Shaping a nanobody against a PqqD family protein

The target is a PqqD family protein from Cytophagales, and the sequence we use may be just one domain of it.

The target reads: MFNIFKKKPKEVPPFHELEKSEQKDQFFKRLSQWDWLDSDTIHVIDRNAPRMITMDPWPQLVFLSAKGQITISEFVYEMVGKYGRSQTVPEELDVIVLDTIDRLINEGLIALLNEQEVLPYYIDLPTSMQEKEKAERLMIRDNFLKK

Our starting binder is a 126-residue nanobody: QVQLVESGGGPVEAGGSLRLSCAASGRTKRIAYMAWFRQAPGKEREFLSVLWLPLNKESIADSVKGRFTMSRDPAKITVYLQMNGLKPEDTAVYYCAAGKVSVIGTYYDEDEYDDWGQGTQVTVSS

The two are predicted to dock like this:
Amino acid sequence: MFNIFKKKPKEVPPFHELEKSEQKDQFFKRLSQWDWLDSDTIHVIDRNAPRMITMDPWPQLVFLSAKGQITISEFVYEMVGKYGRSQTVPEELDVIVLDTIDRLINEGLIALLNEQEVLPYYIDLPTSMQEKEKAERLMIRDNFLKK
Amino acid sequence: QVQLVESGGGPVEAGGSLRLSCAASGRTKRIAYMAWFRQAPGKEREFLSVLWLPLNKESIADSVKGRFTMSRDPAKITVYLQMNGLKPEDTAVYYCAAGKVSVIGTYYDEDEYDDWGQGTQVTVSS
Repeated sequence: MFNIFKKKPKEVPPFHELEKSEQKDQFFKRLSQWDWLDSDTIHVIDRNAPRMITMDPWPQLVFLSAKGQITISEFVYEMVGKYGRSQTVPEELDVIVLDTIDRLINEGLIALLNEQEVLPYYIDLPTSMQEKEKAERLMIRDNFLKK
Repeated sequence: QVQLVESGGGPVEAGGSLRLSCAASGRTKRIAYMAWFRQAPGKEREFLSVLWLPLNKESIADSVKGRFTMSRDPAKITVYLQMNGLKPEDTAVYYCAAGKVSVIGTYYDEDEYDDWGQGTQVTVSS
């Protein structure tokens, strides 16, 4: 009777690519303004050209999580936590996260950090939720539009 | 190297159903999404559906929405295309494709896919 309540531990893949990553303990932050396009999709303002970018689901999830407050390793394990005890955690999870981060860096949409940073107001909030005059003043203060 | 093998094509009567399969083998860990395309005689290759792995999020082209659905085997990198209410206009060679992570949402562009199957013929008789 007592043994029928024994819970099997959640199986977590060994995450070999995460373990090998020299960047796993770095934080990551987004670099671009953004807003909701609809209930499920964001669009991102390209700082280098007057265009809007929409993203595939993985890049979008990583971009939205890129608040400068967690490391790559912490993000992977947060994703593990979203799987229930009866769900299999995909063994490729770390590979896909690392690949996504690399591609976002190459596009200039996120950056790695050695320590935590708080996002600027105009990067943190979706643009439709910002006070325009406050956002413009802070962007000028930070020379954001000049790069 | 990734190898993609489609199966399940063939002749079918109008209004019928088929289920296509695409099995991926080889170095499959970097596959971030898999898609179905088709090409009818004399036409350009047409995007049908994509499934992002491991999220299992689907997007379906408007032309087949409500009739076609895409899914995955939970244990391996095998994707399926369930085709219902088939019409003679659905006659085509159906292709499976696999891609690595891409940031900009251009999943409907065949140039975003690194690996392709050889295709499977679907022929819908009236």

The site is largely helical, taking in the target's P57 to L61 and E92 to E107, with neighbouring loops that include I53 to D56. At the outset, the nanobody's CDR1 lies by the target's V95 and D99, CDR2 covers P57 and W58, and CDR3 reaches from D99 across to I53. Residues are numbered sequentially along each chain, not by an antibody scheme. Every structure and every change in binding here is a computational prediction rather than an observation. Each trial makes one or two swaps in the working design, the best we have at that point.

We begin with R30N/T106I, which is predicted to diminish binding sharply. The binder's R30, in CDR1, rests against the target's V95 and forms a salt bridge with D99. Short, neutral asparagine only grazes V95 and loses the bridge, and the backbone hydrogen bond from the binder's L53 to the target's W58 also goes. Position 106, in CDR3, makes no lasting contact either way. The lost bridge is the likelier cause, though the swaps come together.

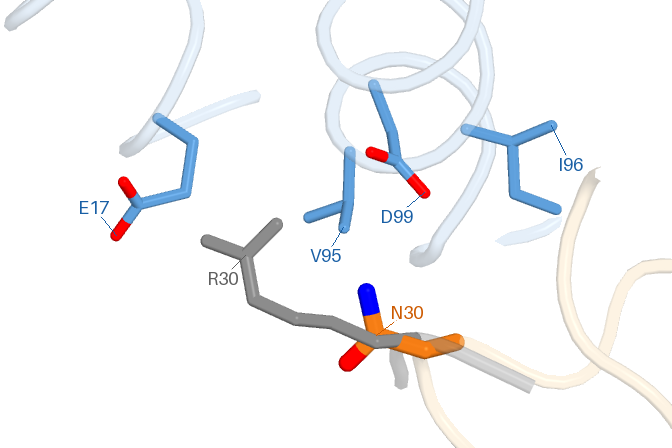
R30N near the target's V95, I96 and D99, with the old side chain in gray, the new one in orange and target residues in blue. Only one of the repeated predictions is pictured each time, with dashes for its possible hydrogen bonds; the text follows the consensus of the predictions, so the two can differ.

Trial 2 is V101L, and predicted binding falls steeply. The binder's V101, in CDR3, nestles against the target's D99, T100 and R103. With leucine, the complex cannot be placed reliably. Both side chains are hydrophobic, so I infer a problem of shape: there may be no room for the longer one.

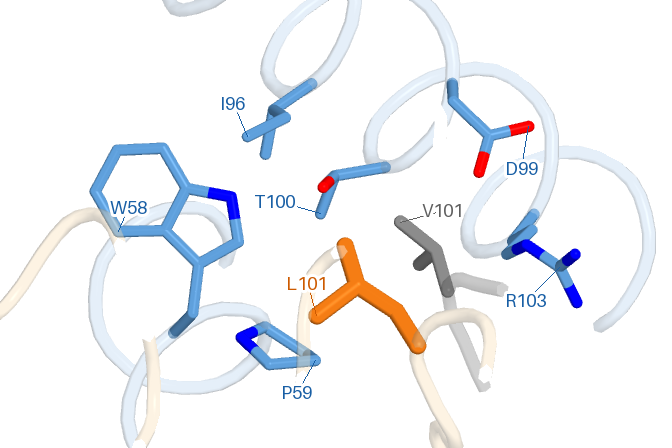
V101L among the target's I96, D99, T100 and R103.

Next door, S102G is predicted to diminish binding. The binder's serine only brushes the target's D56 and P59, and glycine brushes those and R103, so the contacts explain little. Glycine may make CDR3 floppier.

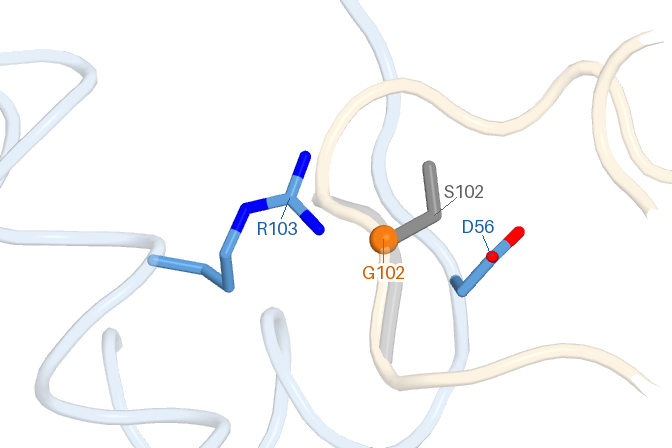
S102G beside the target's D56 and R103.

With R30D comes a large predicted loss of binding. The arginine's contacts with the target's V95 and D99 give way to no dependable binding arrangement at all. Aspartate would set one negative charge against another, and this single swap supports the idea that the salt bridge matters.

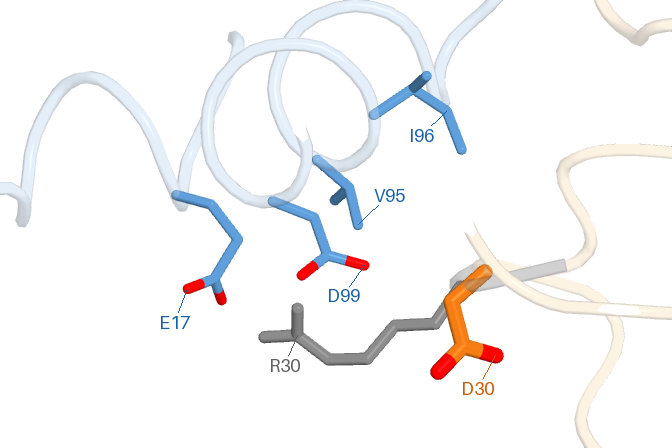
R30D with the target's V95, I96 and D99.

T106E leaves predicted binding essentially unchanged. Neither threonine nor glutamate keeps in touch with the target, which probably explains why a new charge is tolerated. It also makes R30N the stronger suspect in trial 1.

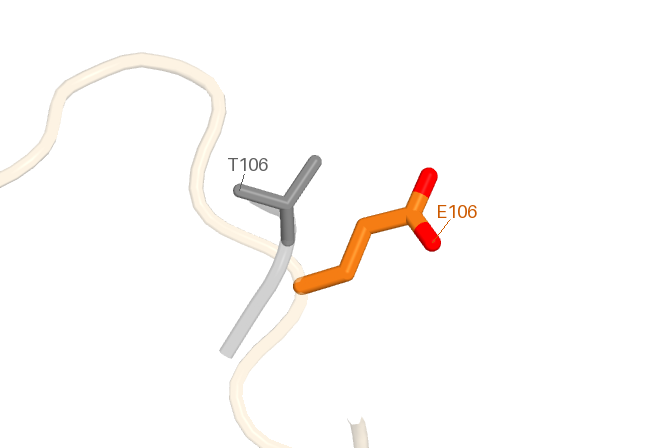
T106E, with no target residue near enough to be drawn.

In trial 6, V101T is predicted to diminish binding. Threonine still lies against the target's D99 and T100, and it gains a hydrogen bond to T100 and a backbone one to R103, but it loses valine's close fit against R103. The two residues are nearly the same shape, so this spot seems to prefer a methyl to a hydroxyl. Extra hydrogen bonds need not repay the cost of taking a polar group out of water. So far, the starting sequence remains the working design.

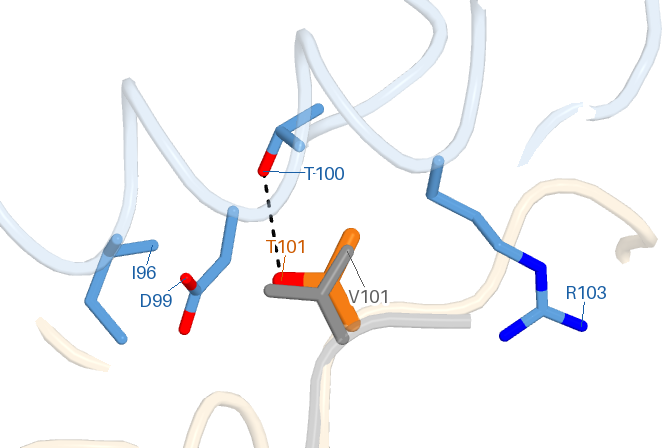
V101T against the target's I96, D99, T100 and R103.

Further along CDR3, I104Y is predicted to boost binding. Isoleucine touches only the target's I53. Tyrosine keeps that contact, extends to the target's E107 and hydrogen bonds with it. A ring tipped with a hydroxyl plausibly suits a place where a hydrophobic residue and an acid are neighbours. Y104 joins the working design.

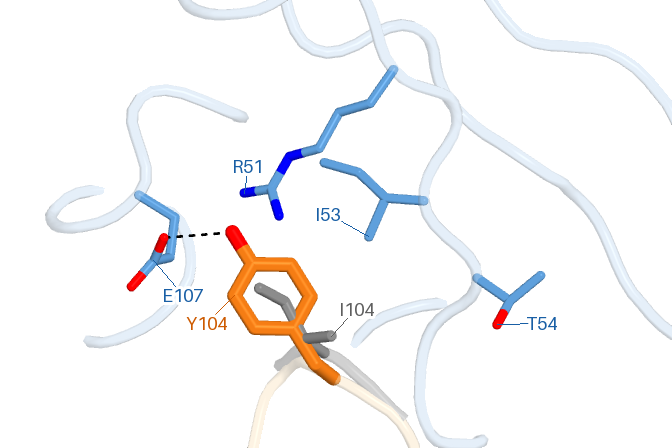
I104Y alongside the target's I53, T54 and E107.

For V101E/Y104H, the prediction is greatly diminished binding. No trustworthy complex emerges, so we have no new contacts to inspect. Glutamate would bring length and negative charge to valine's place beside the target's D99, while histidine might fall short of tyrosine's hydrogen bond to E107. Either could contribute.

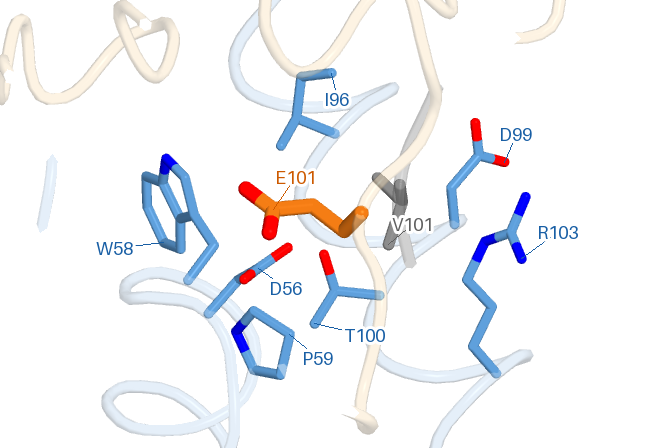
V101E near the target's D99, T100 and R103.

Trial 9, G105P/D109K, gives a predicted boost in binding. The binder's G105 merely skims the target's T54, M55 and D56, whereas proline settles against T54 and M55 and may also stiffen CDR3. Position 109 has no persistent contact, although lysine could complement this acidic site from a distance. A backbone hydrogen bond that the working design had between its V101 and the target's R103 disappears. Proline offers the more visible explanation, but we cannot divide the credit, and both swaps are carried forward.

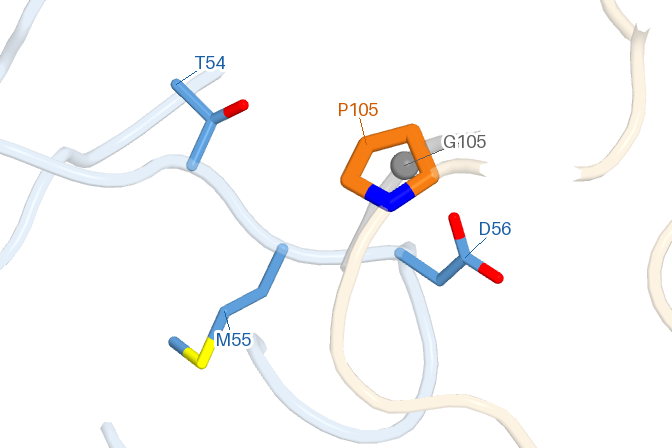
G105P next to the target's T54, M55 and D56.

W52E/V103A is predicted to diminish binding severely. The binder's V103 touches the target's M55, P59, R103, L104 and E107, and its backbone hydrogen bonds to that of D56. Alanine retains only the E107 contact. In CDR2, W52 covers the target's D56 and P57, while glutamate keeps P57 and hydrogen bonds to the backbone of W58. Elsewhere, the binder's Y33 and P54 gain hydrogen bonds, but K29 and R30 lose some contact and L53 loses its bond. Emptying the space around V103 looks costly, though an acid near D56 may share the blame.

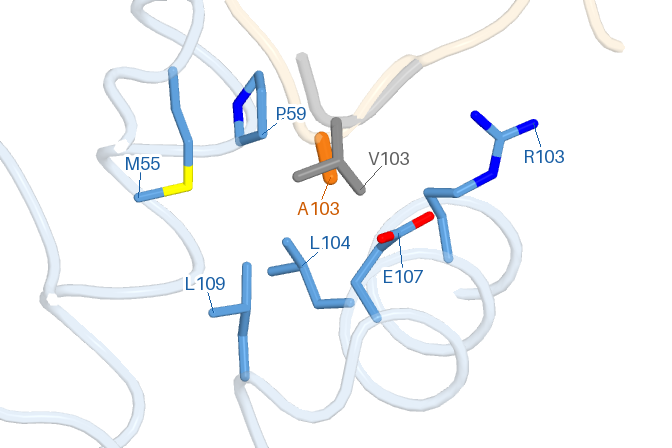
V103A amid the target's M55, P59, R103, L104 and E107.

Then comes A32Y/V103R, where modelled binding drops a long way. The binder's A32, in CDR1, just reaches the target's I96, and V103 sits in the partly hydrophobic hollow we have just seen. The variant has no credible docked position. Arginine probably overfills that hollow and brings its charge near the target's R103, but tyrosine could also crowd I96.

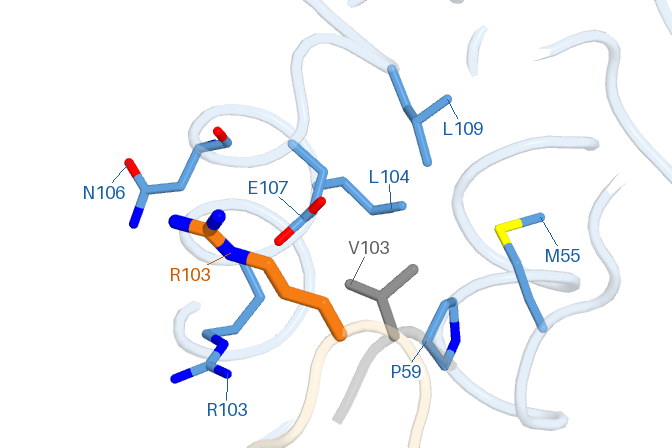
V103R, laid onto the earlier design's pose, with the target's M55, P59, R103, L104 and E107.

R30W/P54R is expected to diminish binding drastically. Again the placement is too uncertain to read contacts from. Tryptophan cannot form R30's salt bridge with the target's D99. The binder's P54, in CDR2, lies against the target's W58, P90 and I96, hydrophobic company for an arginine. Each swap could plausibly do harm by itself.

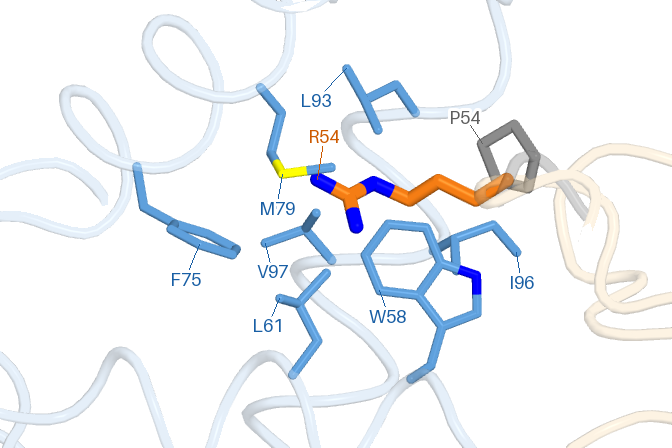
P54R, laid onto the earlier design's pose, near the target's W58, L61, L93 and I96.

Trial 13 makes two swaps in CDR2, W52Y/L55M, and binding is predicted to diminish. Tyrosine keeps tryptophan's contacts with the target's D56 and P57, and methionine keeps leucine's with P57 and W58 while adding L61. The binder's A32 and Y33 gain contacts too. However, its K29 leaves the target's E91 and E92, and L53 loses its backbone bond to W58. A shift in how the binder sits may be responsible, but the contacts give no clear answer.

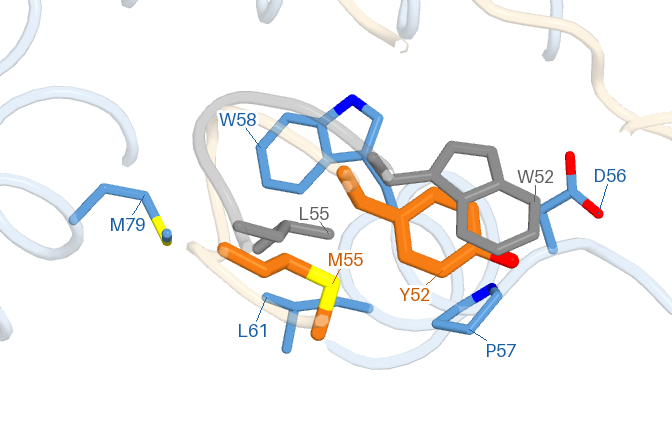
W52Y and L55M by the target's D56, P57, W58 and L61.

With Y33K/W52V, predicted binding holds about level. The binder's Y33, in CDR1, gives up a faint contact with the target's D56, and valine at 52 touches only P57. Meanwhile the binder's V101 regains its backbone bond to the target's R103 and loses contact with D99. A large ring at 52 therefore seems dispensable, at least alongside K33. The working design stays as it is.

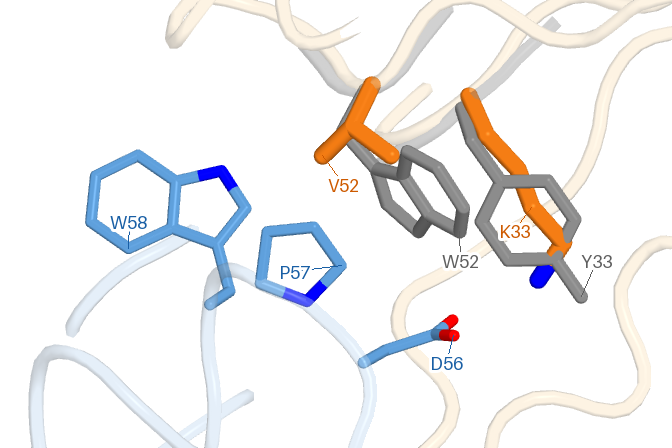
Y33K and W52V with the target's D56, P57 and W58.

P54L is predicted to boost binding. Leucine keeps proline's contacts with the target's W58, P90 and I96, adds E92 and L93, and makes a backbone hydrogen bond to Y83. The binder's A32 closes in on the target's I96, while its L53 loses the bond to W58 and its V103 loses touch with P59. The likely gain is a better-filled hydrophobic patch, which would also fit the poor showing of the arginine variant. We keep L54.

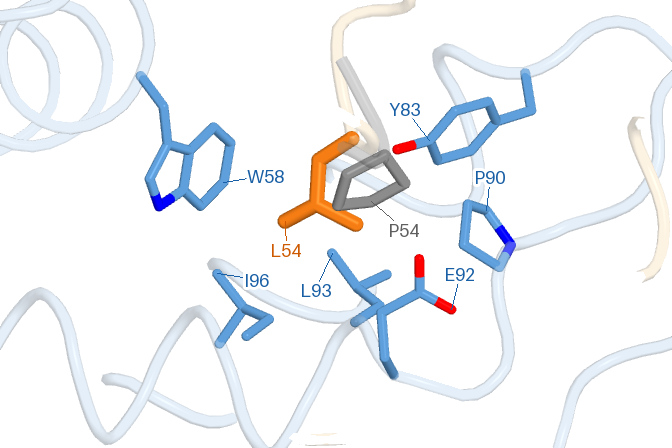
P54L among the target's W58, Y83, P90, E92, L93 and I96.

That brings us to the best design overall, P54L/I104Y/G105P/D109K. It is predicted to bind far better than the start, and its interface is modelled with confidence.

Its sequence is: QVQLVESGGGPVEAGGSLRLSCAASGRTKRIAYMAWFRQAPGKEREFLSVLWLLLNKESIADSVKGRFTMSRDPAKITVYLQMNGLKPEDTAVYYCAAGKVSVYPTYYKEDEYDDWGQGTQVTVSS

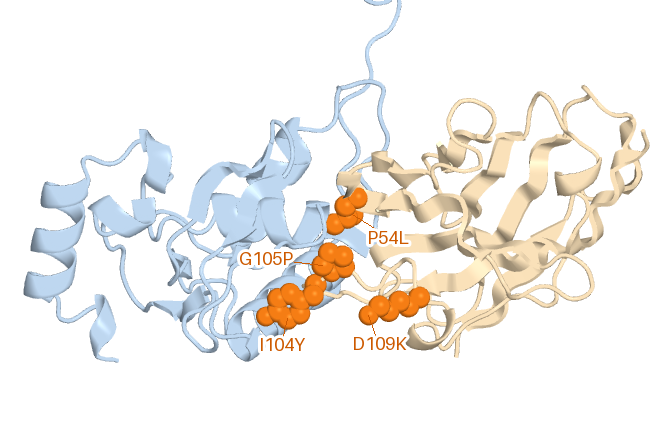
The whole final complex, with the target in pale blue, the binder in pale orange and the side chains that differ from the start as orange spheres.

So what does this target want? The predictions favor arginine at binder position 30, paired with the target's D99, and leucine at 54, filling the patch around W58, L93 and I96. In CDR3, they favor compact valines at 101 and 103, serine over glycine at 102, and tyrosine at 104, spanning the target's I53 and E107. Proline at 105 fits against the target's T54 and M55, though it is tested only with K109. The binder's K29, L55 and K57 and the salt bridge from framework R72 to the target's E92 round out the interface, but are never changed on their own. Position 106 appears more forgiving, as do 33 and 52 in one combination.

The predictions argue against an acid at 30 and against a longer or more polar residue at 101. On the weaker evidence of paired swaps, they also argue against losing the positive charge at 30, putting arginine at 54 or 103, and shrinking 103 to alanine.